Target, the phosphocarrier protein HPr from Mycoplasmatota: MKQHRFVISSKEGLHARPAAKLSQLASTYQDRIDIIYEDCQMTLKSIIGVMSLGIPEGAEFYIQVEGRNEDEMISRVQNLLLEEGLIE
Starting binder, a nanobody numbered sequentially from its first residue: QVQLQESGGGLVQAGGSLRLSCAASGSLPSDAVMGWYRQAPGKEREQVAGIQGDGRTVYADSVKGRFTISRDNDTVYLQMNSLKPEDTAVYYCAALEILRPSGYDYNEYWGQGTQVTVSS

Co-folded model of the target and the binder:
Amino acid sequence: MKQHRFVISSKEGLHARPAAKLSQLASTYQDRIDIIYEDCQMTLKSIIGVMSLGIPEGAEFYIQVEGRNEDEMISRVQNLLLEEGLIE
Amino acid sequence: QVQLQESGGGLVQAGGSLRLSCAASGSLPSDAVMGWYRQAPGKEREQVAGIQGDGRTVYADSVKGRFTISRDNDTVYLQMNSLKPEDTAVYYCAALEILRPSGYDYNEYWGQGTQVTVSS
């Protein structure tokens, strides 16, 4: 199990377009991958779950991976968040 | 297994109100995530509102202060006030059920949609 902390720098927060890309990436992972915001833990694979969190600008959240190739999957998530301008 | 059915759509004048309902044909867990999404012709589907199992809500900026999501057991509602022509879209109910004990299996359910048309 690996958990990695991220902080949203985008003024729009974790909005629909990057949320869709993130859930699409997560759906390629065969094992468990979750997003954690405050006291709520959701599968990262579902845009319904991700959007329901309403993660705003400046908020911290965690990605938790439990399975095979955990470090690679965290790296893929980090690269996507950078490419989308959600983190620095 | 679970089916979602929207109702309450229709034609309404700008400034008017509508109340959408979405009923599940089966039982959903109390921690299921539910929400409303909409899609206008030629546009991407967008989230309108969401409600978590603990009652926490989120709204799109374009509807804040005008729309209210609520949930009563397996039924979710969307109260739409001060409607504008740009609210014209097909509105979809959605639900997320996370399966236990693993937590990485899940079911997504989508309704068939209900048309909302706001005339100017």

Every structure and every binding effect described here was computed, not measured in a laboratory.

Here is the call for Y104->R with Y106->T, both in CDR3 of the starting design: binding is predicted to go down. In the starting model, the binder's Y104 lay against the target's R32, and Y106 covered T43, K45 and S46. The new R104 still reached R32, but now set one positive charge beside another. T106, much smaller than tyrosine, kept only a marginal touch on T43. Like-charge repulsion and the lost aromatic surface probably both contributed, though the pair was never split, so neither can be singled out. The starting design remained the incumbent.

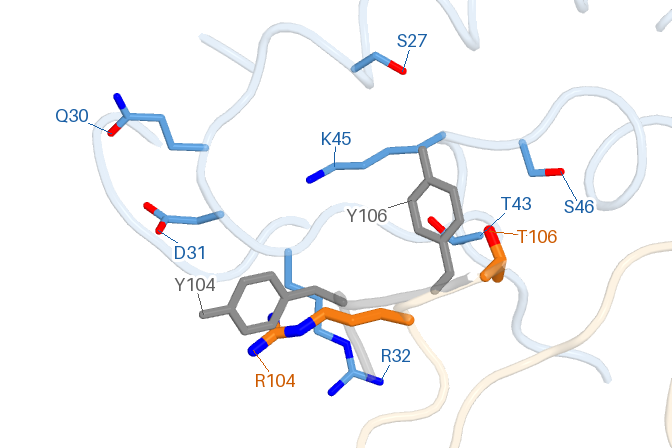
Close-up of Y104->R and Y106->T, with the old side chains gray, the new ones orange and the target's residues, including R32, T43, K45 and S46, blue. Only one of the repeated predictions is pictured each time, with dashes for its possible hydrogen bonds; the description keeps to bonds found in a majority of the models.

When R56->V is applied in CDR2, contact with the target should weaken. R56 had formed a salt bridge with two acidic target residues, E38 and D39. V56 has no charge to offer them, and it made only slight contact with the target's A16 and M51. The binder also settled in a different pose, so the change was not confined to one side chain. Because this substitution was tested alone, the predicted loss belongs to it, and the missing positive charge is the likely reason. The starting design was kept again.

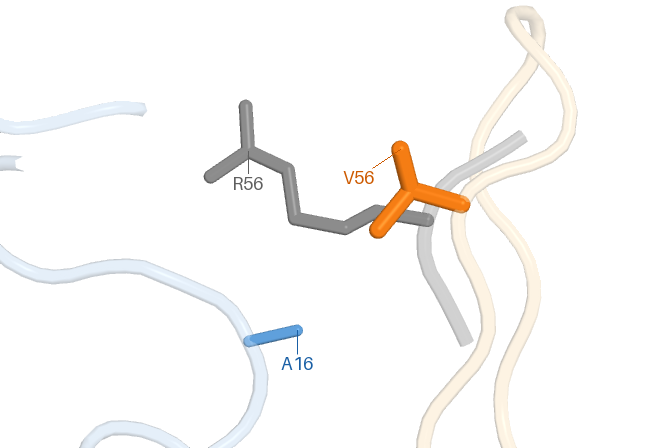
Close-up of R56->V, with the old binder laid onto the new pose and the target's A16 drawn.

Here's my read on A95->V in CDR3: probably a gain in affinity over the incumbent. The contacts offer little to explain it. A95 had only a slight touch on the target's I48, and V95 had the same. Valine is bulkier and more hydrophobic than alanine, which may have helped the loop hold its shape, but that is a guess the listed contacts cannot confirm. What can be said is that this was a single substitution, so the predicted gain is its own. V95 was carried forward, and the design containing it became the incumbent.

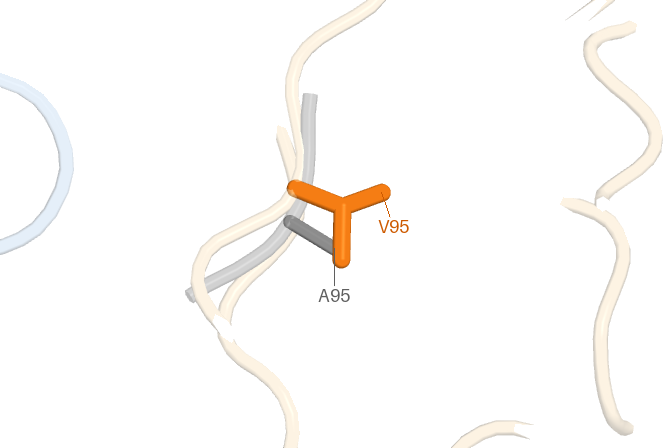
Close-up of A95->V, where no target residue lies close enough to be drawn.

The I98->S, S102->D, E108->H mutant, with all three substitutions in CDR3, should bind the target far less avidly than the incumbent. Before the change, I98 had no lasting contact with the target and S102 only grazed R32. E108 did much more, hydrogen bonding to the target's S46 and lying against S46 and I48. The model found no reliable placement for the new variant, so its contacts cannot be read. Replacing the acid at 108 with histidine may have cost an important anchor, but with three changes at once that remains a suspicion. The incumbent stayed as it was.

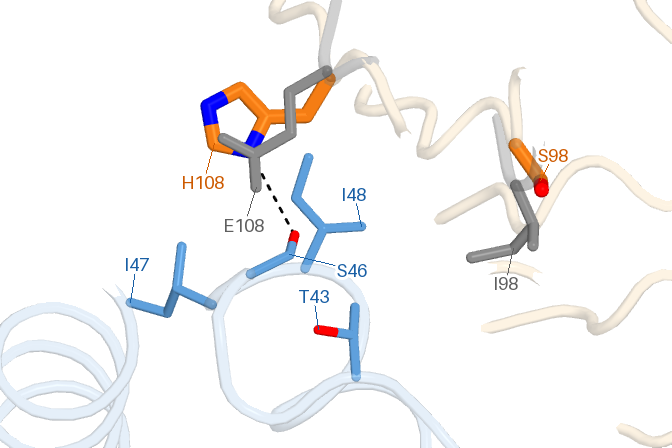
Close-up of E108->H and I98->S, with the target's T43, S46, I47 and I48 drawn.

Annotation for R56->M in CDR2 with L96->N and Y104->D in CDR3: strongly affinity-reducing, as predicted. In the incumbent, R56 paired with the target's D39, L96 lay against S46 and I48, and Y104 rested on R32. The variant gave no dependable pose, so nothing can be said about what replaced those contacts. M56 gave up the positive charge, and N96 put a polar group where a greasy one had met I48. Either could plausibly hurt, and so could the loss of the aromatic ring at 104, but the trio does not separate them. It was set aside.

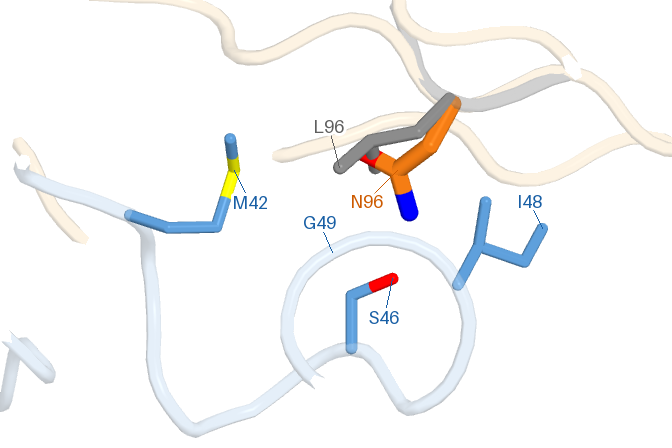
Close-up of L96->N, with the variant laid onto the earlier design's pose and the target's M42, S46, I48 and G49 drawn.

The variant with Q52->R in CDR2 and S102->R in CDR3 shows better predicted binding than the incumbent. Q52 had hydrogen bonded to the backbone of the target's S52. R52 kept that bond and also lay against S52, a contact the shorter glutamine had not made. At the other position, S102 had only brushed the target's R32, and R102 had no lasting contact at all. The added reach of R52 is therefore the more visible candidate for the gain, although the two substitutions were not tested apart. Both were carried forward in the new incumbent.

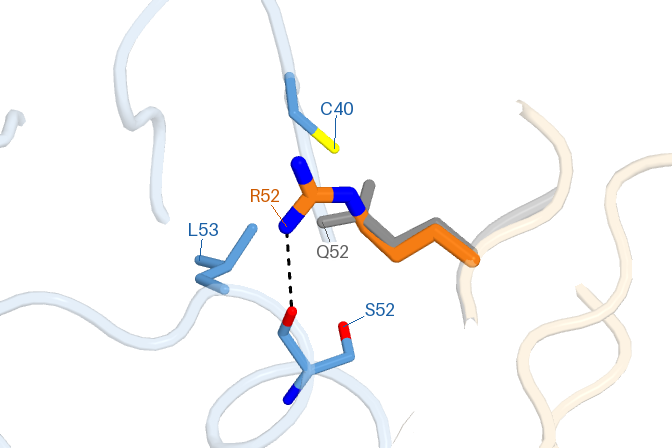
Close-up of Q52->R, with the target's C40, S52 and L53 drawn.

Here is the call for M34->F in CDR1 with L99->P and E108->D in CDR3: binding is predicted to go up, and by a large margin. F34, like M34 before it, made no lasting contact with the target. D108 kept everything E108 had done, both the hydrogen bond to the target's S46 and the contact with S46 and I48. The clearest change was at 99, where leucine had touched nothing steadily and proline's backbone now hydrogen bonded to the backbone of T43. Nearby, L96 extended its contact to T43 and R100 reached Q41, though R100 also came close to the like-charged R32. V33 lost its contact with M42, and Y104 its contact with R32. The new backbone bond is a reasonable explanation, but credit has to be shared among the three substitutions. All were carried forward.

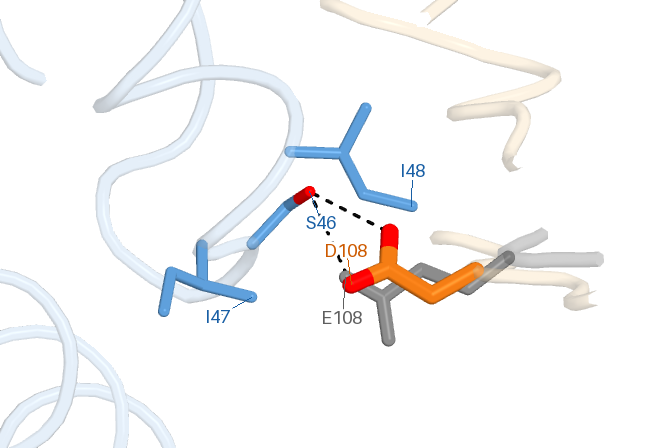
Close-up of E108->D, with the target's S46, I47 and I48 drawn.

When R56->G in CDR2 is applied with P99->D and Y104->Q in CDR3, contact with the target should weaken. R56 had bridged the target's E38 and D39, while G56, with no side chain, reached nothing steadily. D99 lost the backbone bond to T43. Q104 moved from Q30 to R32. There were compensations: the binder's E44 formed a salt bridge with the target's R17, and R100 no longer crowded R32. There were further losses too, as R52 left L53 and L96 left T43. Losing the charge pairing at 56 fits the predicted decline, but the other changes may share the blame. The incumbent was retained.

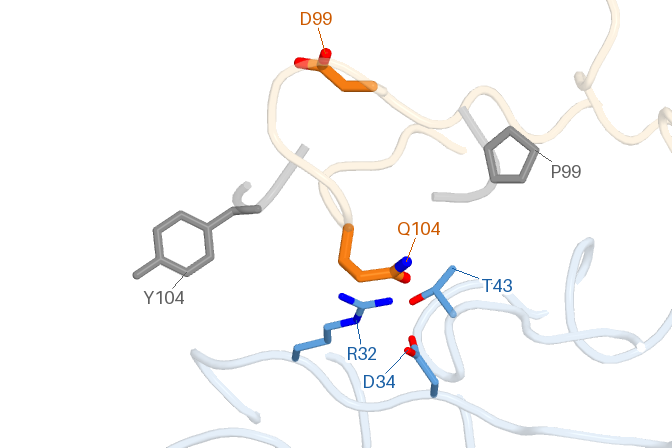
Close-up of Y104->Q and P99->D, with the old binder laid onto the new pose and the target's R32, D34 and T43 drawn.

Here's my read on R52->Q in CDR2 with P99->L in CDR3: probably a large loss in affinity. These substitutions restored the starting residues at both positions while leaving the other accepted changes in place. R52 had been lying against the target's S52 and L53, whereas Q52 now sat against I48. L99 did find greasy company in C40 and M42, but the backbone bond to T43 was gone and the whole pose had shifted. The new hydrophobic contact evidently did not make up for what was lost, though the pair cannot show which reversal mattered more. Neither was kept.

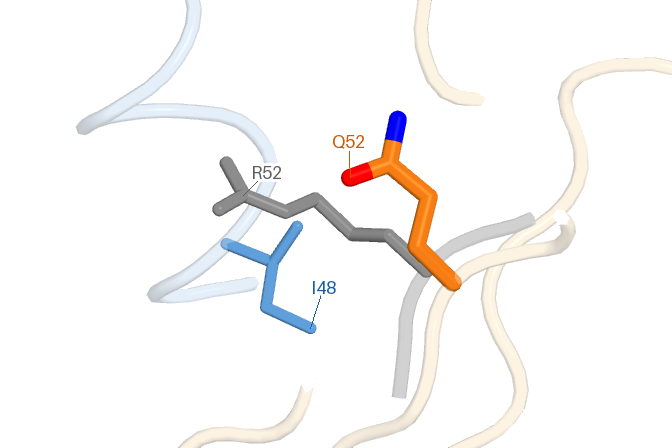
Close-up of R52->Q, with the old binder laid onto the new pose and the target's I48 drawn.

The mutant with R52->Y in CDR2, and P101->N and D108->W in CDR3, should bind the target far less avidly than the incumbent. In the incumbent, R52 lay against S52 and L53, P101 touched T43, and D108 held S46 by a hydrogen bond while also contacting I48. The variant could not be placed with any confidence, so its new contacts are unknown. Tryptophan at 108 swapped a small acid for a large, uncharged ring, which is a likely source of trouble, but tyrosine at 52 and asparagine at 101 cannot be cleared. The incumbent stood.

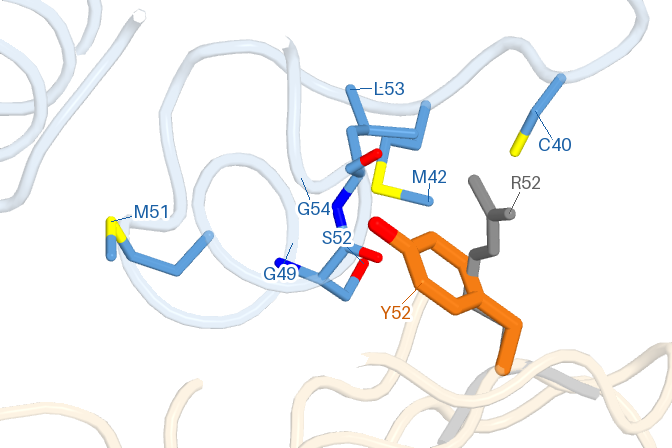
Close-up of R52->Y, with the variant laid onto the earlier design's pose and target residues including M51, S52, L53 and G54 drawn.

Annotation for V33->I in CDR1 with P99->Y in CDR3: strongly affinity-reducing, as predicted. I33 did improve its own contact, settling against the target's M42 where V33 had only grazed M42, I48 and S52. Y99, however, had no lasting contact, and the backbone bond to T43 disappeared. L96 also left T43, and R100 left Q41. V58 gained G54 and Y104 regained R32, which was evidently not enough. The loss of the bond at 99 is the more natural explanation, but the two substitutions were made together. The incumbent was unchanged.

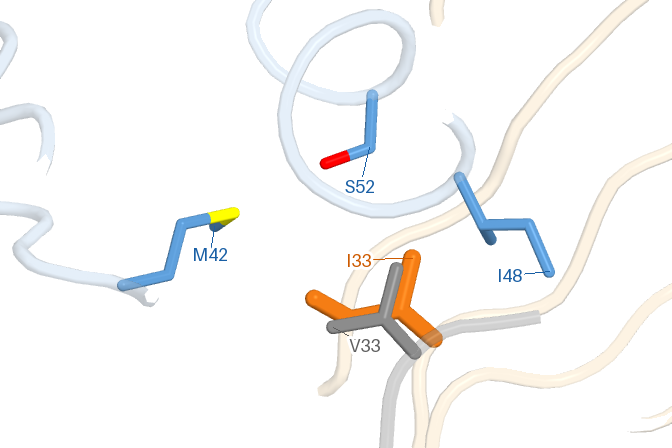
Close-up of V33->I, with the target's M42, I48 and S52 drawn.

The variant with V58->A in CDR2 and P99->S in CDR3 shows much poorer predicted binding than the incumbent. V58 had lain against the target's S52. A58 met I47 and I48 instead, because the binder had taken up a different pose. S99 did make a backbone-to-backbone hydrogen bond, but with Q41 rather than T43. So a bond of the same kind in a new place did not rescue the design, perhaps because the rest of the interface had moved with it. Which substitution caused the shift is not clear. Both were dropped.

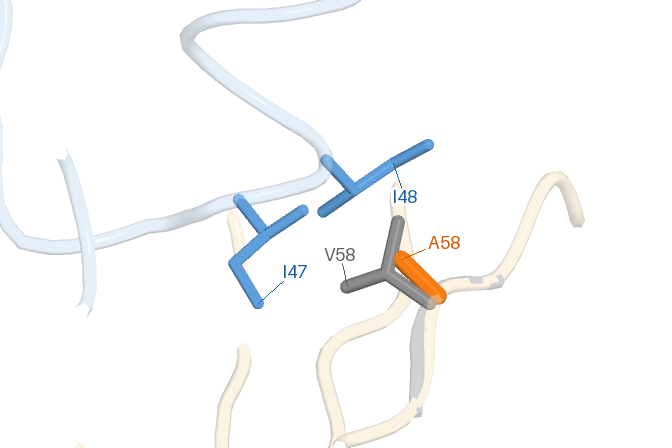
Close-up of V58->A, with the old binder laid onto the new pose and the target's I47 and I48 drawn.

Here is the call for V33->I in CDR1 with P99->Y and D108->E in CDR3: binding is predicted to go down sharply. This was the earlier isoleucine and tyrosine pair with one more substitution. E108 kept the hydrogen bond to the target's S46 and the contact with S46 and I48, so the acid worked at either length. Y99 again lacked the bond to T43, and contacts from L96 to T43, R100 to Q41 and R52 to L53 were lost. Restoring glutamate did not offset the trouble that came with I33 and Y99. The incumbent was kept.

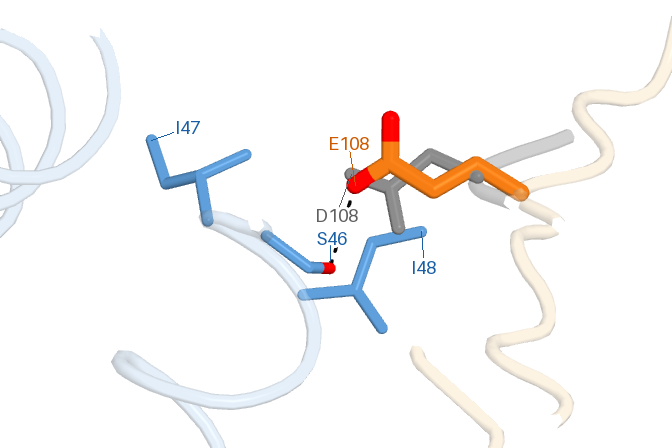
Close-up of D108->E, with the target's S46, I47 and I48 drawn.

When P101->A and Y104->I are applied, both in CDR3, contact with the target should weaken. P101 had lain against the target's T43, and the smaller A101 only skimmed R32. I104 kept Y104's contact with Q30 and added D31, while the binder's E44 gained a salt bridge with R17. On contacts alone, then, the result is mixed. The shrunken side chain at 101 may account for the predicted loss, but the contacts do not settle it, and the aromatic ring at 104 had gone as well. The incumbent remained.

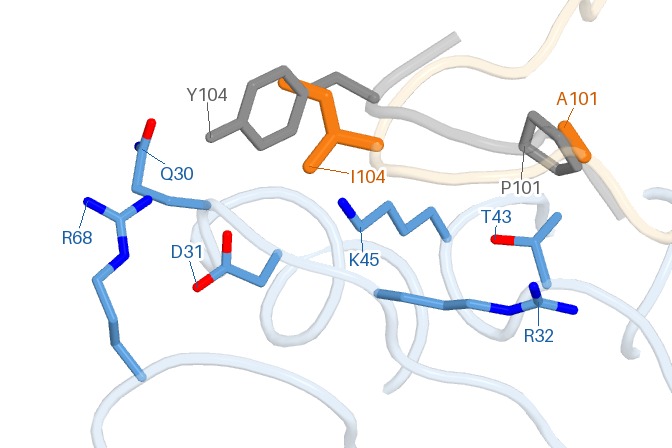
Close-up of Y104->I and P101->A, with target residues including Q30, D31, R32 and T43 drawn.

Here's my read on R56->K in CDR2 with L96->D in CDR3: probably a large loss in affinity. R56 had bridged E38 and D39, and L96 had covered T43, S46 and I48. No trustworthy pose emerged, so the new contacts are unknown. Lysine keeps the positive charge, whereas aspartate puts a negative one against the greasy I48, which makes D96 the likelier culprit. That is still an inference from a pair. The incumbent was not replaced.

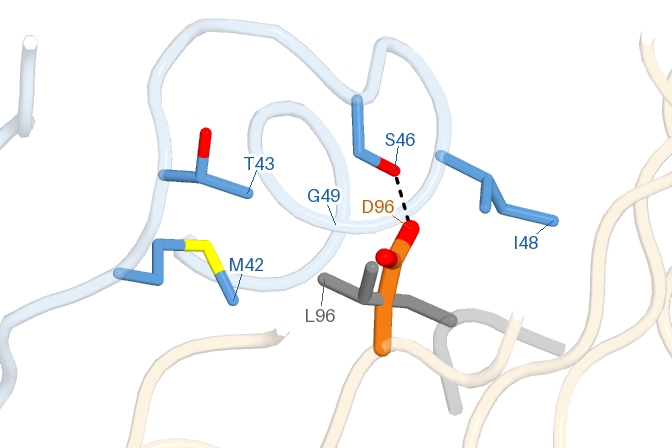
Close-up of L96->D, with the target's M42, T43, S46, I48 and G49 drawn.

The mutant with V58->Y in CDR2, and L96->K and D108->S in CDR3, should bind the target far less avidly than the incumbent. V58 had touched S52, L96 had covered T43, S46 and I48, and D108 had bonded to S46. Once more the model offered no placement worth trusting. K96 brought a charge to a hydrophobic contact and S108 removed an acid, so both are suspects, alongside the much larger ring at 58. None can be blamed alone, and all three were rejected.

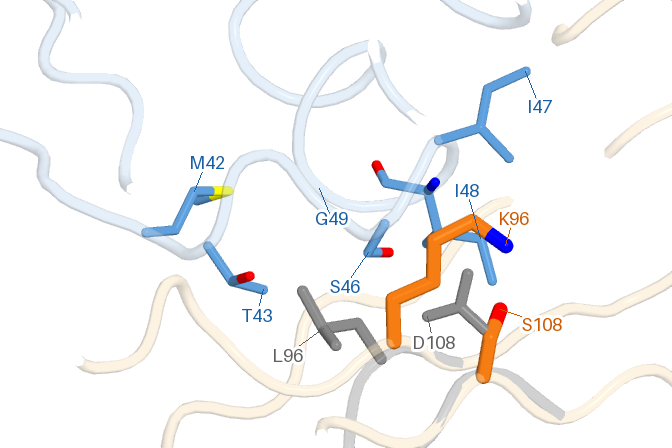
Close-up of L96->K and D108->S, with the variant laid onto the earlier design's pose and target residues including T43, S46, I47 and I48 drawn.

The overall best was therefore the incumbent carrying M34->F, Q52->R, A95->V, L99->P, S102->R and E108->D, with predicted binding far better than the start: QVQLQESGGGLVQAGGSLRLSCAASGSLPSDAVFGWYRQAPGKEREQVAGIRGDGRTVYADSVKGRFTISRDNDTVYLQMNSLKPEDTAVYYCAVLEIPRPRGYDYNDYWGQGTQVTVSS

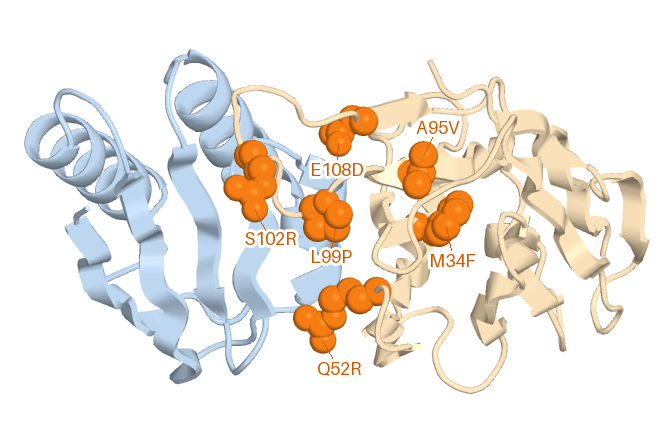
The whole final complex, with the target pale blue, the binder pale orange and the side chains that differ from the start shown as orange spheres.

For this target, the predictions favor a binder that matches three features of the surface. The first is the acidic pair E38 and D39, which wants a positive charge at binder position 56. Arginine is the residue to keep: valine alone was predicted to hurt, and methionine, glycine and lysine appeared only in losing combinations.

The second is the patch around S46 and I48. Position 96 should stay hydrophobic, since asparagine, aspartate and lysine all came with large predicted losses, though never alone. Position 108 should carry an acid. Aspartate and glutamate made the same contacts, while histidine, tryptophan and serine appeared only in variants that fared far worse.

The third is the strand around T43. Proline at 99 is favored, with its backbone bond to T43. Aspartate, leucine, tyrosine and serine there all accompanied losses, again always with other changes. Proline at 101 also looks worth keeping, on thinner evidence.

At 52, arginine is favored for its contact with S52 and L53, and at 95 valine earned its small place without a visible contact to explain it. Position 104 is less certain: arginine, aspartate, glutamine and isoleucine all sat in losing combinations, so tyrosine is the safer choice. Avoid stripping the charge from 56, putting polar or charged groups at 96, or giving up the acid at 108.